# Substitutions in a minibinder against flagellin N-methylase

A tryptophan sits in a loop of bacterial flagellin N-methylase, in a site it shares with several tyrosines and glutamates. Against this aromatic and acidic surface, a 76-residue minibinder lays its fourth helix, with support from its third. The structures described here are computed, so every effect on binding is a prediction and none is a measurement.

Target sequence: MSDMIKKDGYDYKFNPLACQTCQAKCCTGESGYIYVNASEIEAIAAFCTLSAEDFTKKYLFKNGYKYSIKERKVQESYECAFYDRASNGCLIYDVRPQQCKTFPFWDYFKTRVDELKLECPGVVDAI

Starting binder sequence: PNLSLAEKRRIAARIMAAMREPKPAVFDRLIDDLMREFRVSDDDVIAVALEMFPDQEALPQHLYMWRRRRERRARQ

Structure prediction before any mutation:
Amino acid sequence: MSDMIKKDGYDYKFNPLACQTCQAKCCTGESGYIYVNASEIEAIAAFCTLSAEDFTKKYLFKNGYKYSIKERKVQESYECAFYDRASNGCLIYDVRPQQCKTFPFWDYFKTRVDELKLECPGVVDAI
Amino acid sequence: PNLSLAEKRRIAARIMAAMREPKPAVFDRLIDDLMREFRVSDDDVIAVALEMFPDQEALPQHLYMWRRRRERRARQ
Repeated sequence: MSDMIKKDGYDYKFNPLACQTCQAKCCTGESGYIYVNASEIEAIAAFCTLSAEDFTKKYLFKNGYKYSIKERKVQESYECAFYDRASNGCLIYDVRPQQCKTFPFWDYFKTRVDELKLECPGVVDAI
Repeated sequence: PNLSLAEKRRIAARIMAAMREPKPAVFDRLIDDLMREFRVSDDDVIAVALEMFPDQEALPQHLYMWRRRRERRARQ
């Protein structure tokens, strides 16, 4: 019996145990921008024991006027700069950007569950 | 490219209309159409969207999924 995660207003639920076999599809694969705001930059920089300026230079690039987390290209795939292959996890898990903390329960996916299932194997219909 | 404010406003209106579409294929077609019409790249679309909708909370989620779909298509 798995502990499924639900959120009011969403027609699907999430099995976090699927992450153990998922190969971190949300942190790898195709390039996708993970945007961070000023308060997130401050929190993550502090977690990394860096000033916001040094953190920005090392881990962020500017996309328009917003900052996004850098990626590494590995053959034909991309990895988030904070993805750790050895642990198959996120090095900044405790202070993840809101975009990552709220995944897979994005407002975007309320009407696009089929697309979400391609991104996340832990997602199942609520009923 | 150097886009006028009027051109940016027209592109932004098209992006907003596309964001209302629940089917990703419709969104992608609408964005492809505007890129052809205005002769702008996907990076230009992202830059205009972020500039013209700085407080749109759903925008980062749309851009994330759109970028991943475009990358996926480019590899096929």

Each mutant is made from the best design so far, called the template, and is compared with it. All substitutions are in the binder.

## P60V

Binder Pro60, in helix 4, rests against target Tyr35. In the presence of P60V, predicted binding appears enhanced, and this mutant becomes the template.

Valine keeps the Tyr35 contact, while hydrogen bonds appear from binder Asp43 to target Tyr33 and from binder His62 to target Arg112. Proline lacks the amide hydrogen used in helical hydrogen bonding, so replacing it may let the helix settle better.

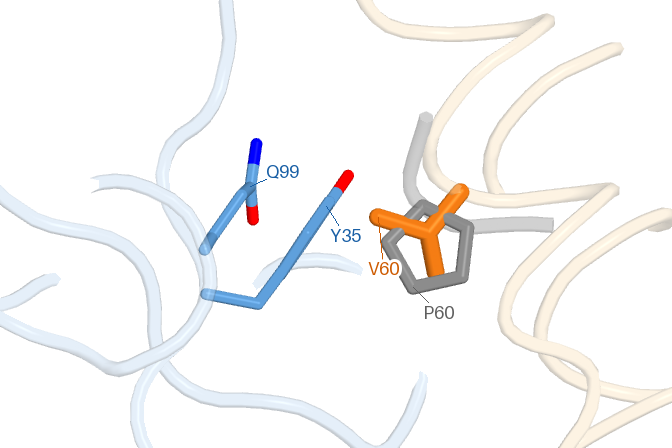
P60V beside target Tyr35 and Gln99, with the old side chain in gray, the new one in orange and target residues in blue. Here and below, any dashes link polar atoms that lie close in one sampled model; the description keeps to bonds found in a majority of the models.

## Y64M and R75L

In helix 4, binder Tyr64 nestles among target Gly32, Tyr33, Ile34 and Trp106. Binder Arg75 forms a salt bridge with target Glu30 and hydrogen bonds to the backbone of Gly29 and Glu76. Together, Y64M and R75L are predicted to strongly disfavor complex formation, so neither is kept.

Methionine reaches only Gly32 and Trp106, and leucine finds no lasting partner. Reduced aromatic packing, the lost charge pair or both could be responsible.

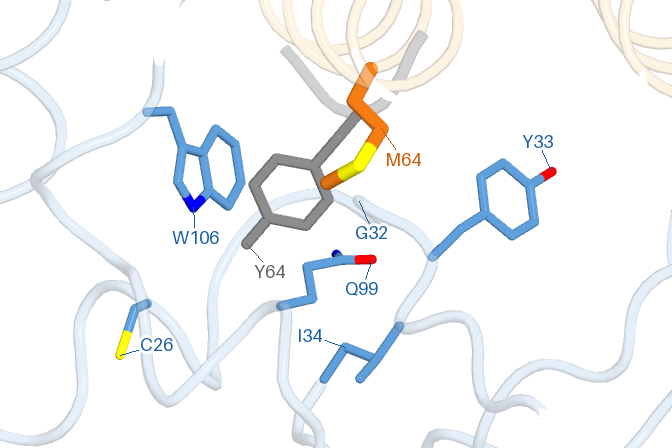
Y64M among target Cys26, Gly32, Tyr33, Ile34, Gln99 and Trp106.

## R69M

Binder Arg69, in helix 4, hydrogen bonds to target Tyr108 and forms a salt bridge with target Glu115. Predicted binding by the R69M variant trails far behind that of the template, which stays in place.

The mutant cannot be placed reliably on the target, so its contacts are unknown. Methionine is long but has no charge or side-chain hydrogen bond donor, and presumably sacrifices both interactions.

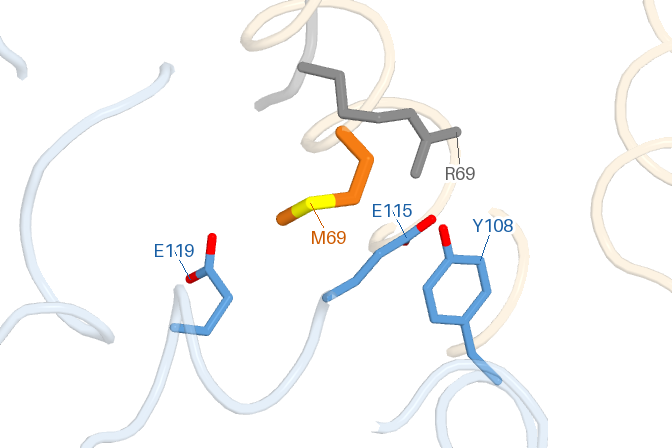
R69M near target Tyr108, Glu115 and Glu119.

## E51I and R69K

Binder Glu51, in helix 3, touches target Tyr65, while binder Arg69 links target Tyr108 and Glu115. With E51I and R69K present, modelled binding appears diminished, and the template stands.

Isoleucine touches target Gly64 and Tyr65. Lysine keeps both of arginine's partners, but binder Pro22 loses its backbone hydrogen bond to target Arg112, and binder Met65 leaves target Glu115. The shorter lysine may shift the local fit, although its effect cannot be separated from that of E51I.

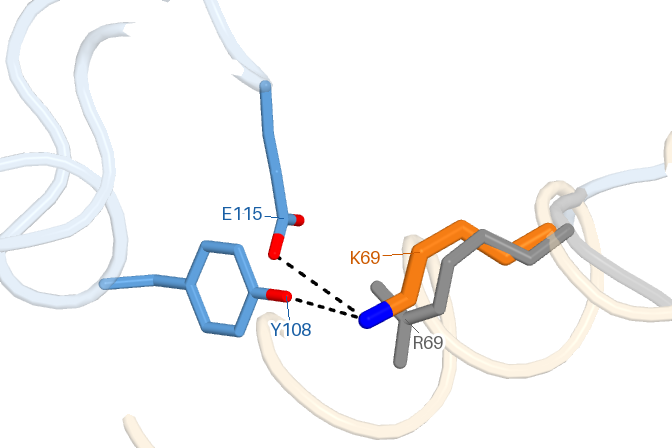
R69K beside target Tyr108 and Glu115.

## E71Y

Binder Glu71, late in helix 4, lies against target Glu30 and Ser31. E71Y is expected to leave complex formation essentially unaffected and is not adopted.

Tyrosine keeps the Glu30 contact, reaches target Tyr78 and hydrogen bonds to the backbone of target Glu76. It no longer touches Ser31, so gains and losses may cancel.

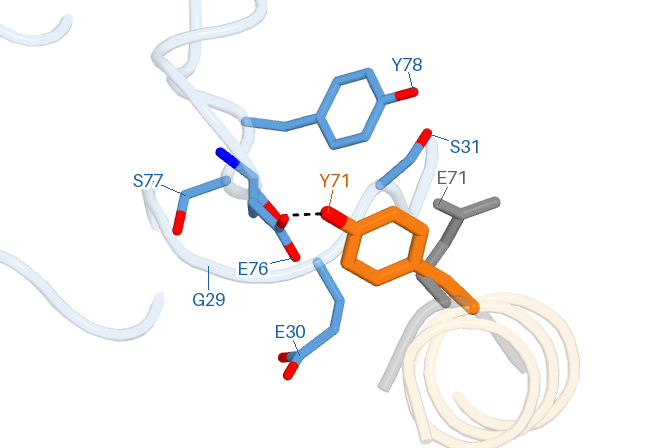
E71Y with target Gly29, Glu30, Ser31, Glu76, Ser77 and Tyr78.

## V48A and F53I

Neither binder Val48, in helix 3, nor binder Phe53, in the following loop, has a persistent contact with the target. Computed binding by the variant carrying V48A and F53I surpasses that of the template, and both substitutions are carried forward.

The smaller side chains also stay clear of the target. Elsewhere, binder Met19 gains a backbone hydrogen bond to target Arg112 and binder Leu63 meets target Tyr35, while some contacts with target Tyr33 disappear. Repacking within the binder may adjust how its helices meet the site, but neither substitution can be credited alone.

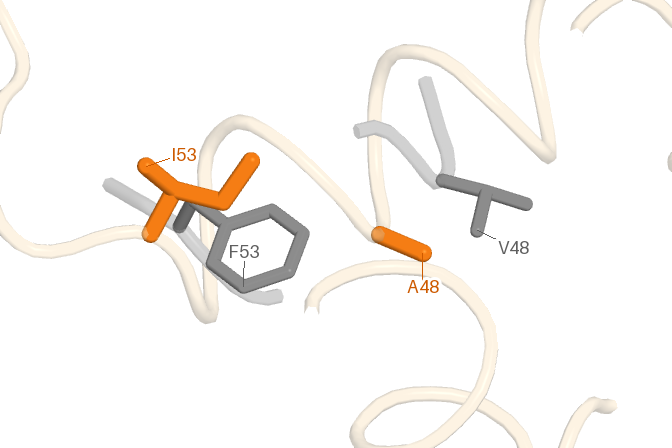
V48A and F53I, with no target residue close enough to be drawn.

## A47F

Binder Ala47, in helix 3, only grazes target Gly64 and Tyr65. In the presence of A47F, predicted binding appears unaffected, so alanine stays.

The ring lies against target Asn63 and Gly64, but binder Ile46 loses contact with target Tyr33. The added bulk seems to trade one patch of packing for another.

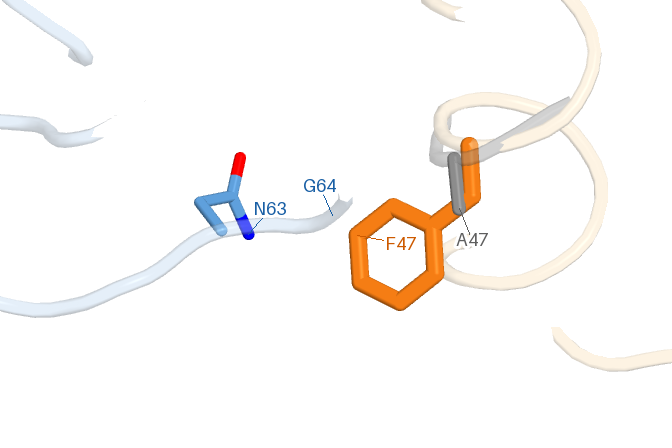
A47F beside target Asn63 and Gly64.

## R69D

In the current template, binder Arg69 still engages target Tyr108 and Glu115. R69D is predicted to disfavor complex formation severely and is set aside.

Aspartate holds neither partner, and binder Met65 also loses contact with Glu115. A short, negative side chain is probably both unable to span the gap and repelled by the glutamate.

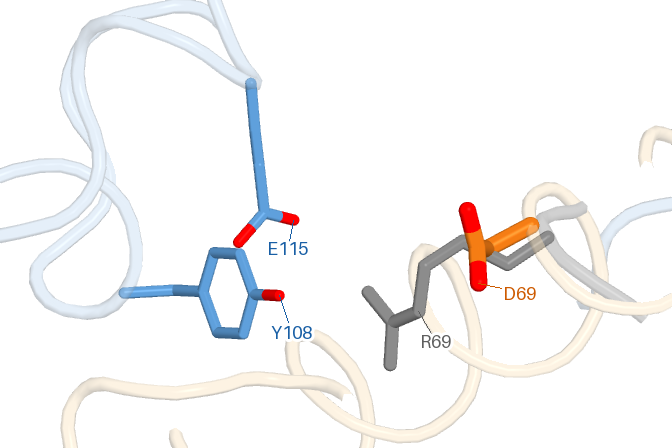
R69D near target Tyr108 and Glu115.

## Y64W

Binder Tyr64 now hydrogen bonds to the backbone of target Cys26 and touches target Gly32, Ile34 and Trp106. Modelled binding by the Y64W variant resembles that of the template, which keeps its tyrosine.

Tryptophan spreads across target Cys26, Gly32, Tyr33, Phe103, Trp106 and Glu119 but lacks the hydrogen bond. The pocket apparently accepts either aromatic residue, with broader packing perhaps offsetting the lost bond.

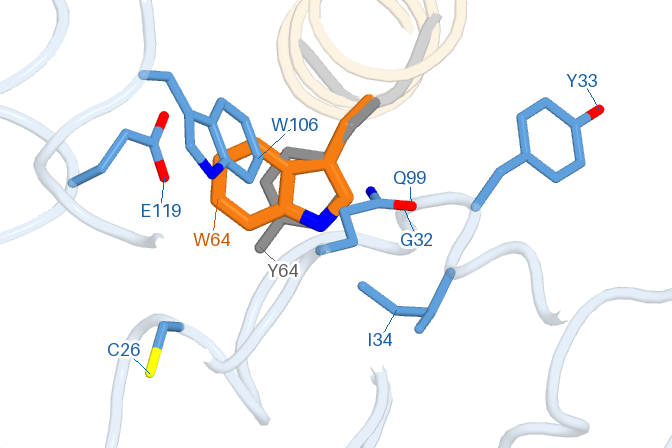
Y64W among target Cys26, Gly32, Tyr33, Ile34, Gln99, Trp106 and Glu119.

## E71T

Binder Glu71 sits against target Glu30 and Ser31 without hydrogen bonding to either. With E71T in place, computed binding appears enhanced, and the substitution joins the template.

Threonine hydrogen bonds to the Ser31 backbone and touches both Ser31 and target Tyr78. Removing a negative charge near Glu30 may help, but tyrosine does that too without a net gain. The short reach of threonine's hydroxyl to the target backbone is the likelier distinction.

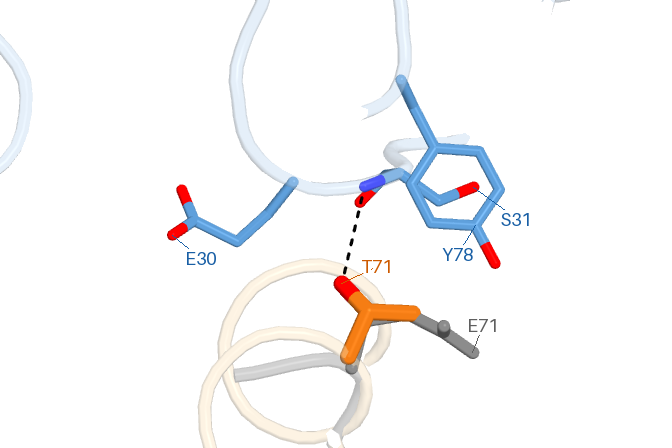
E71T beside target Glu30, Ser31 and Tyr78.

## D43E

Binder Asp43, in helix 3, makes only glancing contact with target Tyr33 and Asn63. D43E likely leaves predicted complex formation unchanged and is not retained.

Glutamate merely brushes Asn63. Lengthening an acid at the rim of the interface seems to bring no useful partner within reach.

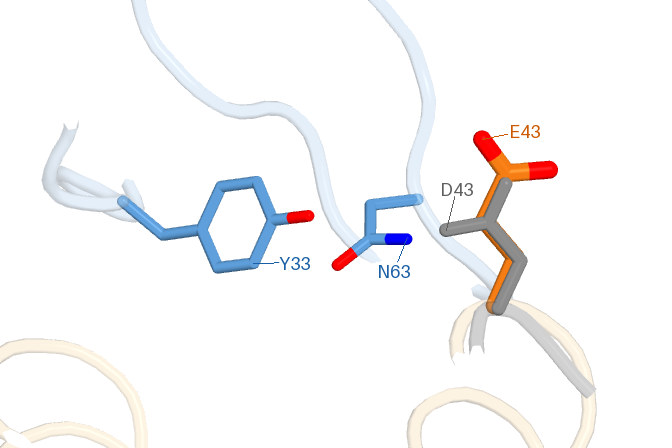
D43E near target Tyr33 and Asn63.

## R67H and T71Q

Binder Arg67, in helix 4, runs along target Ser31, Gly32 and Tyr33 and hydrogen bonds to the serine. Binder Thr71 holds the Ser31 backbone and touches target Tyr78. Predicted binding by the variant with R67H and T71Q trails that of the template, and both are dropped.

Histidine touches only Tyr33, and glutamine only target Glu30. Letting go of Ser31 at both positions is a plausible cause, though the share of each substitution is unknown.

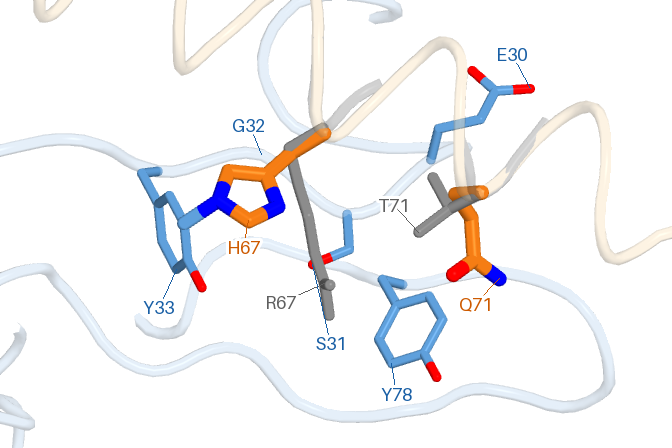
R67H and T71Q with target Glu30, Ser31, Gly32, Tyr33 and Tyr78.

## E51F and R67L

Binder Glu51 contacts target Tyr65, and binder Arg67 covers target Ser31 through Tyr33. In the presence of E51F and R67L, modelled binding appears unaffected, and the template is unchanged.

Phenylalanine stays against Tyr65, and leucine covers the same stretch as arginine without the hydrogen bond. Unless the two effects offset each other, position 67 seems to depend more on packing than on charge.

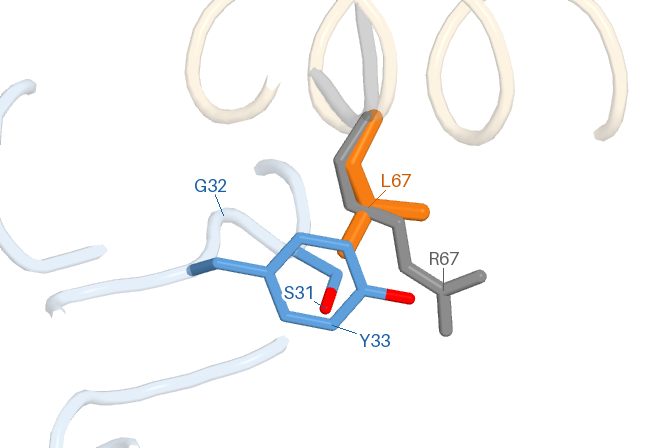
R67L along target Ser31, Gly32 and Tyr33.

## V60D

Binder Val60 touches target Tyr35 and Gln99. V60D is expected to make little difference to complex formation, so valine remains.

Aspartate keeps Tyr35, gives up Gln99 and forms a salt bridge with target Lys66. That such different side chains fare alike suggests that the benefit of P60V comes largely from removing proline.

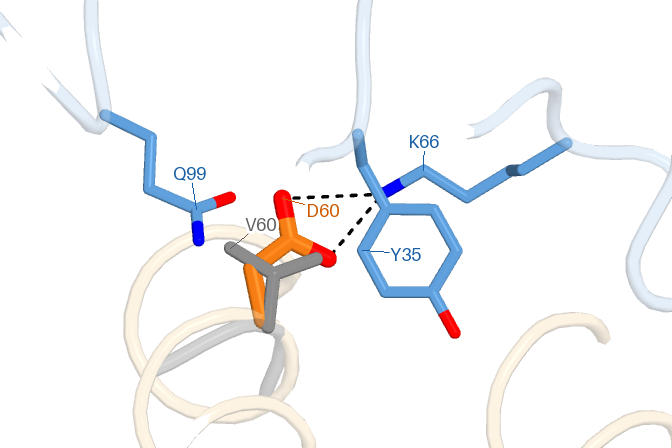
V60D beside target Tyr35, Lys66 and Gln99.

## L63E

Binder Leu63, in helix 4, leans on target Tyr35. Computed binding by the L63E variant resembles that of the template, and leucine is kept.

Glutamate touches target Tyr33 and Tyr35 and hydrogen bonds to the latter. Meanwhile, binder Arg67 loses its hydrogen bond to target Ser31, which may cancel the gain.

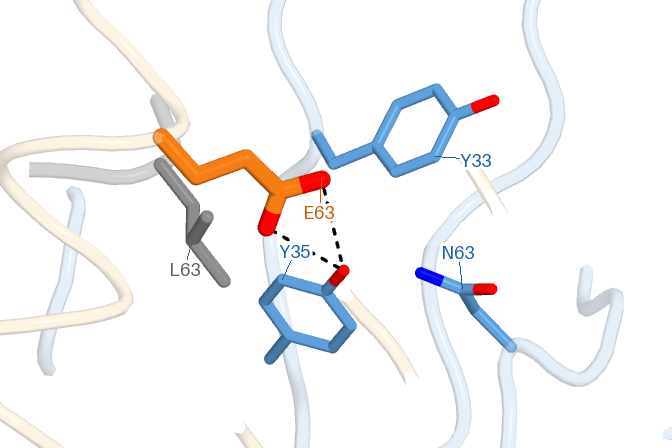
L63E near target Tyr33, Tyr35 and Asn63.

## R67K

Binder Arg67 lies across target Ser31, Gly32 and Tyr33, with a hydrogen bond to Ser31. With R67K present, predicted binding appears unaffected, and arginine stays.

Like leucine, lysine preserves the packing without that bond. This single substitution supports the idea that covering the target loop is what counts here.

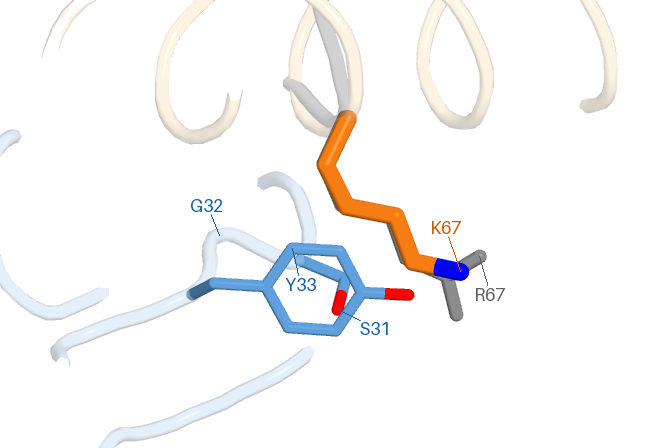
R67K along target Ser31, Gly32 and Tyr33.

## R69N and T71K

Binder Arg69 engages target Tyr108 and Glu115, while binder Thr71 meets target Ser31 and Tyr78. Together, R69N and T71K are predicted to disfavor complex formation sharply, and neither is carried forward.

Asparagine hydrogen bonds to Glu115 but cannot form a salt bridge, and lysine only skims the target. Binder Arg68 and Arg72 also lose their salt bridges to target Glu30. The other mutants at position 69 make R69N a likely contributor, but T71K may add to the cost.

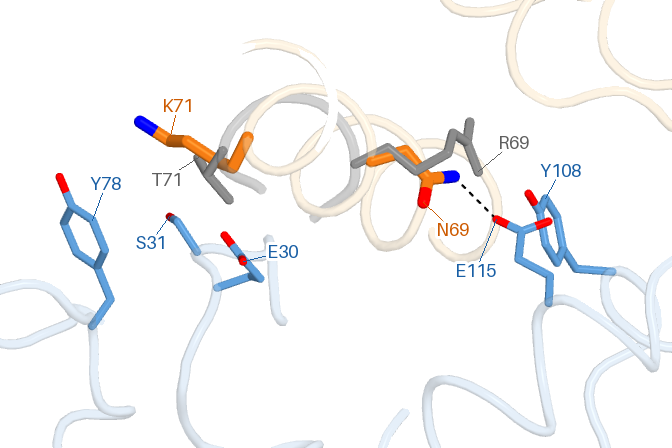
R69N and T71K with target Glu30, Ser31, Tyr78, Tyr108 and Glu115.

## R72Y

Binder Arg72, in helix 4, forms salt bridges with target Glu30 and Glu119. Modelled binding by the R72Y variant is similar to that of the template, which is retained.

Tyrosine lies against Glu30 and makes a backbone hydrogen bond with it, and binder Thr71 gains a hydrogen bond to the same glutamate. These contacts may compensate for the lost salt bridges.

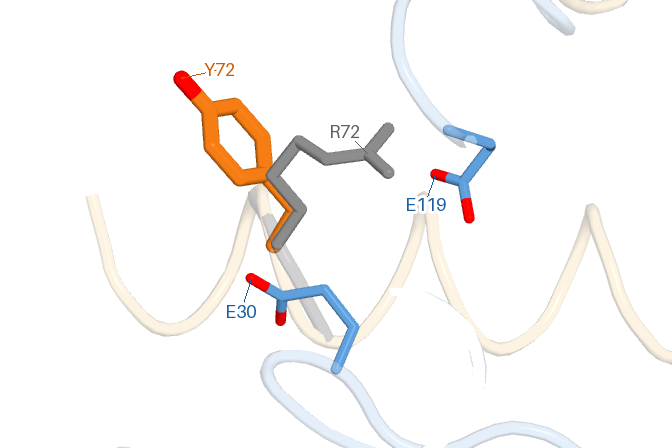
R72Y beside target Glu30 and Glu119.

## The design with V48A, F53I, P60V and E71T

The best design of the series carries these four substitutions and is predicted to bind far better than the starting binder, with a confidently modelled interface.

Final binder sequence: PNLSLAEKRRIAARIMAAMREPKPAVFDRLIDDLMREFRVSDDDVIAAALEMIPDQEALVQHLYMWRRRRTRRARQ

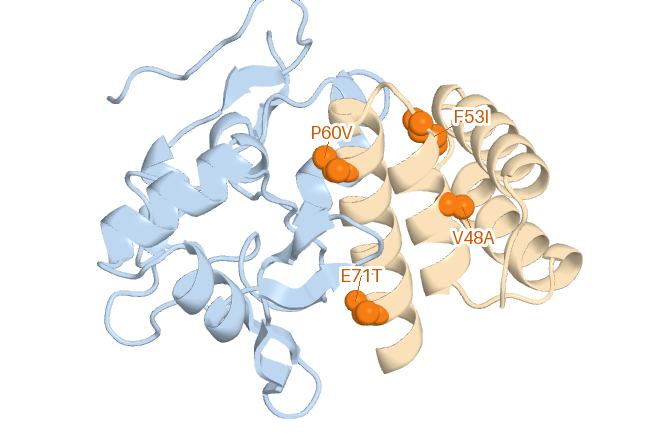
The whole final complex, with the target in pale blue, the binder in pale orange and the side chains that differ from the start as orange spheres.

## What this target wants from a binder

The predictions favor a helix that combines aromatic packing with positive charges facing the target's glutamates. The clearest preference is for arginine at binder position 69, linking target Tyr108 and Glu115. Position 64 suits tyrosine or tryptophan against target Trp106, and position 71 suits a small hydrogen-bonding residue, threonine, at target Ser31. Binder Gln61, Met65 and Arg68 also make extensive contacts, as does Leu50 in helix 3, but no mutant tests them.

Other binder positions allow more choice. Position 67 accepts arginine, lysine or leucine along the target loop, and position 60 does better with valine or aspartate than with proline. The smaller pair of Ala48 and Ile53 appears to help indirectly, whereas larger side chains at positions 43 and 47 bring no predicted gain.

The predictions argue against replacing binder Arg69, above all with a neutral or acidic residue. They also disfavor removing binder Tyr64 and Arg75 together, or releasing target Ser31 from both positions 67 and 71. Salt bridges are best judged individually, since binder Arg72 can give way to tyrosine at no evident cost in predicted binding.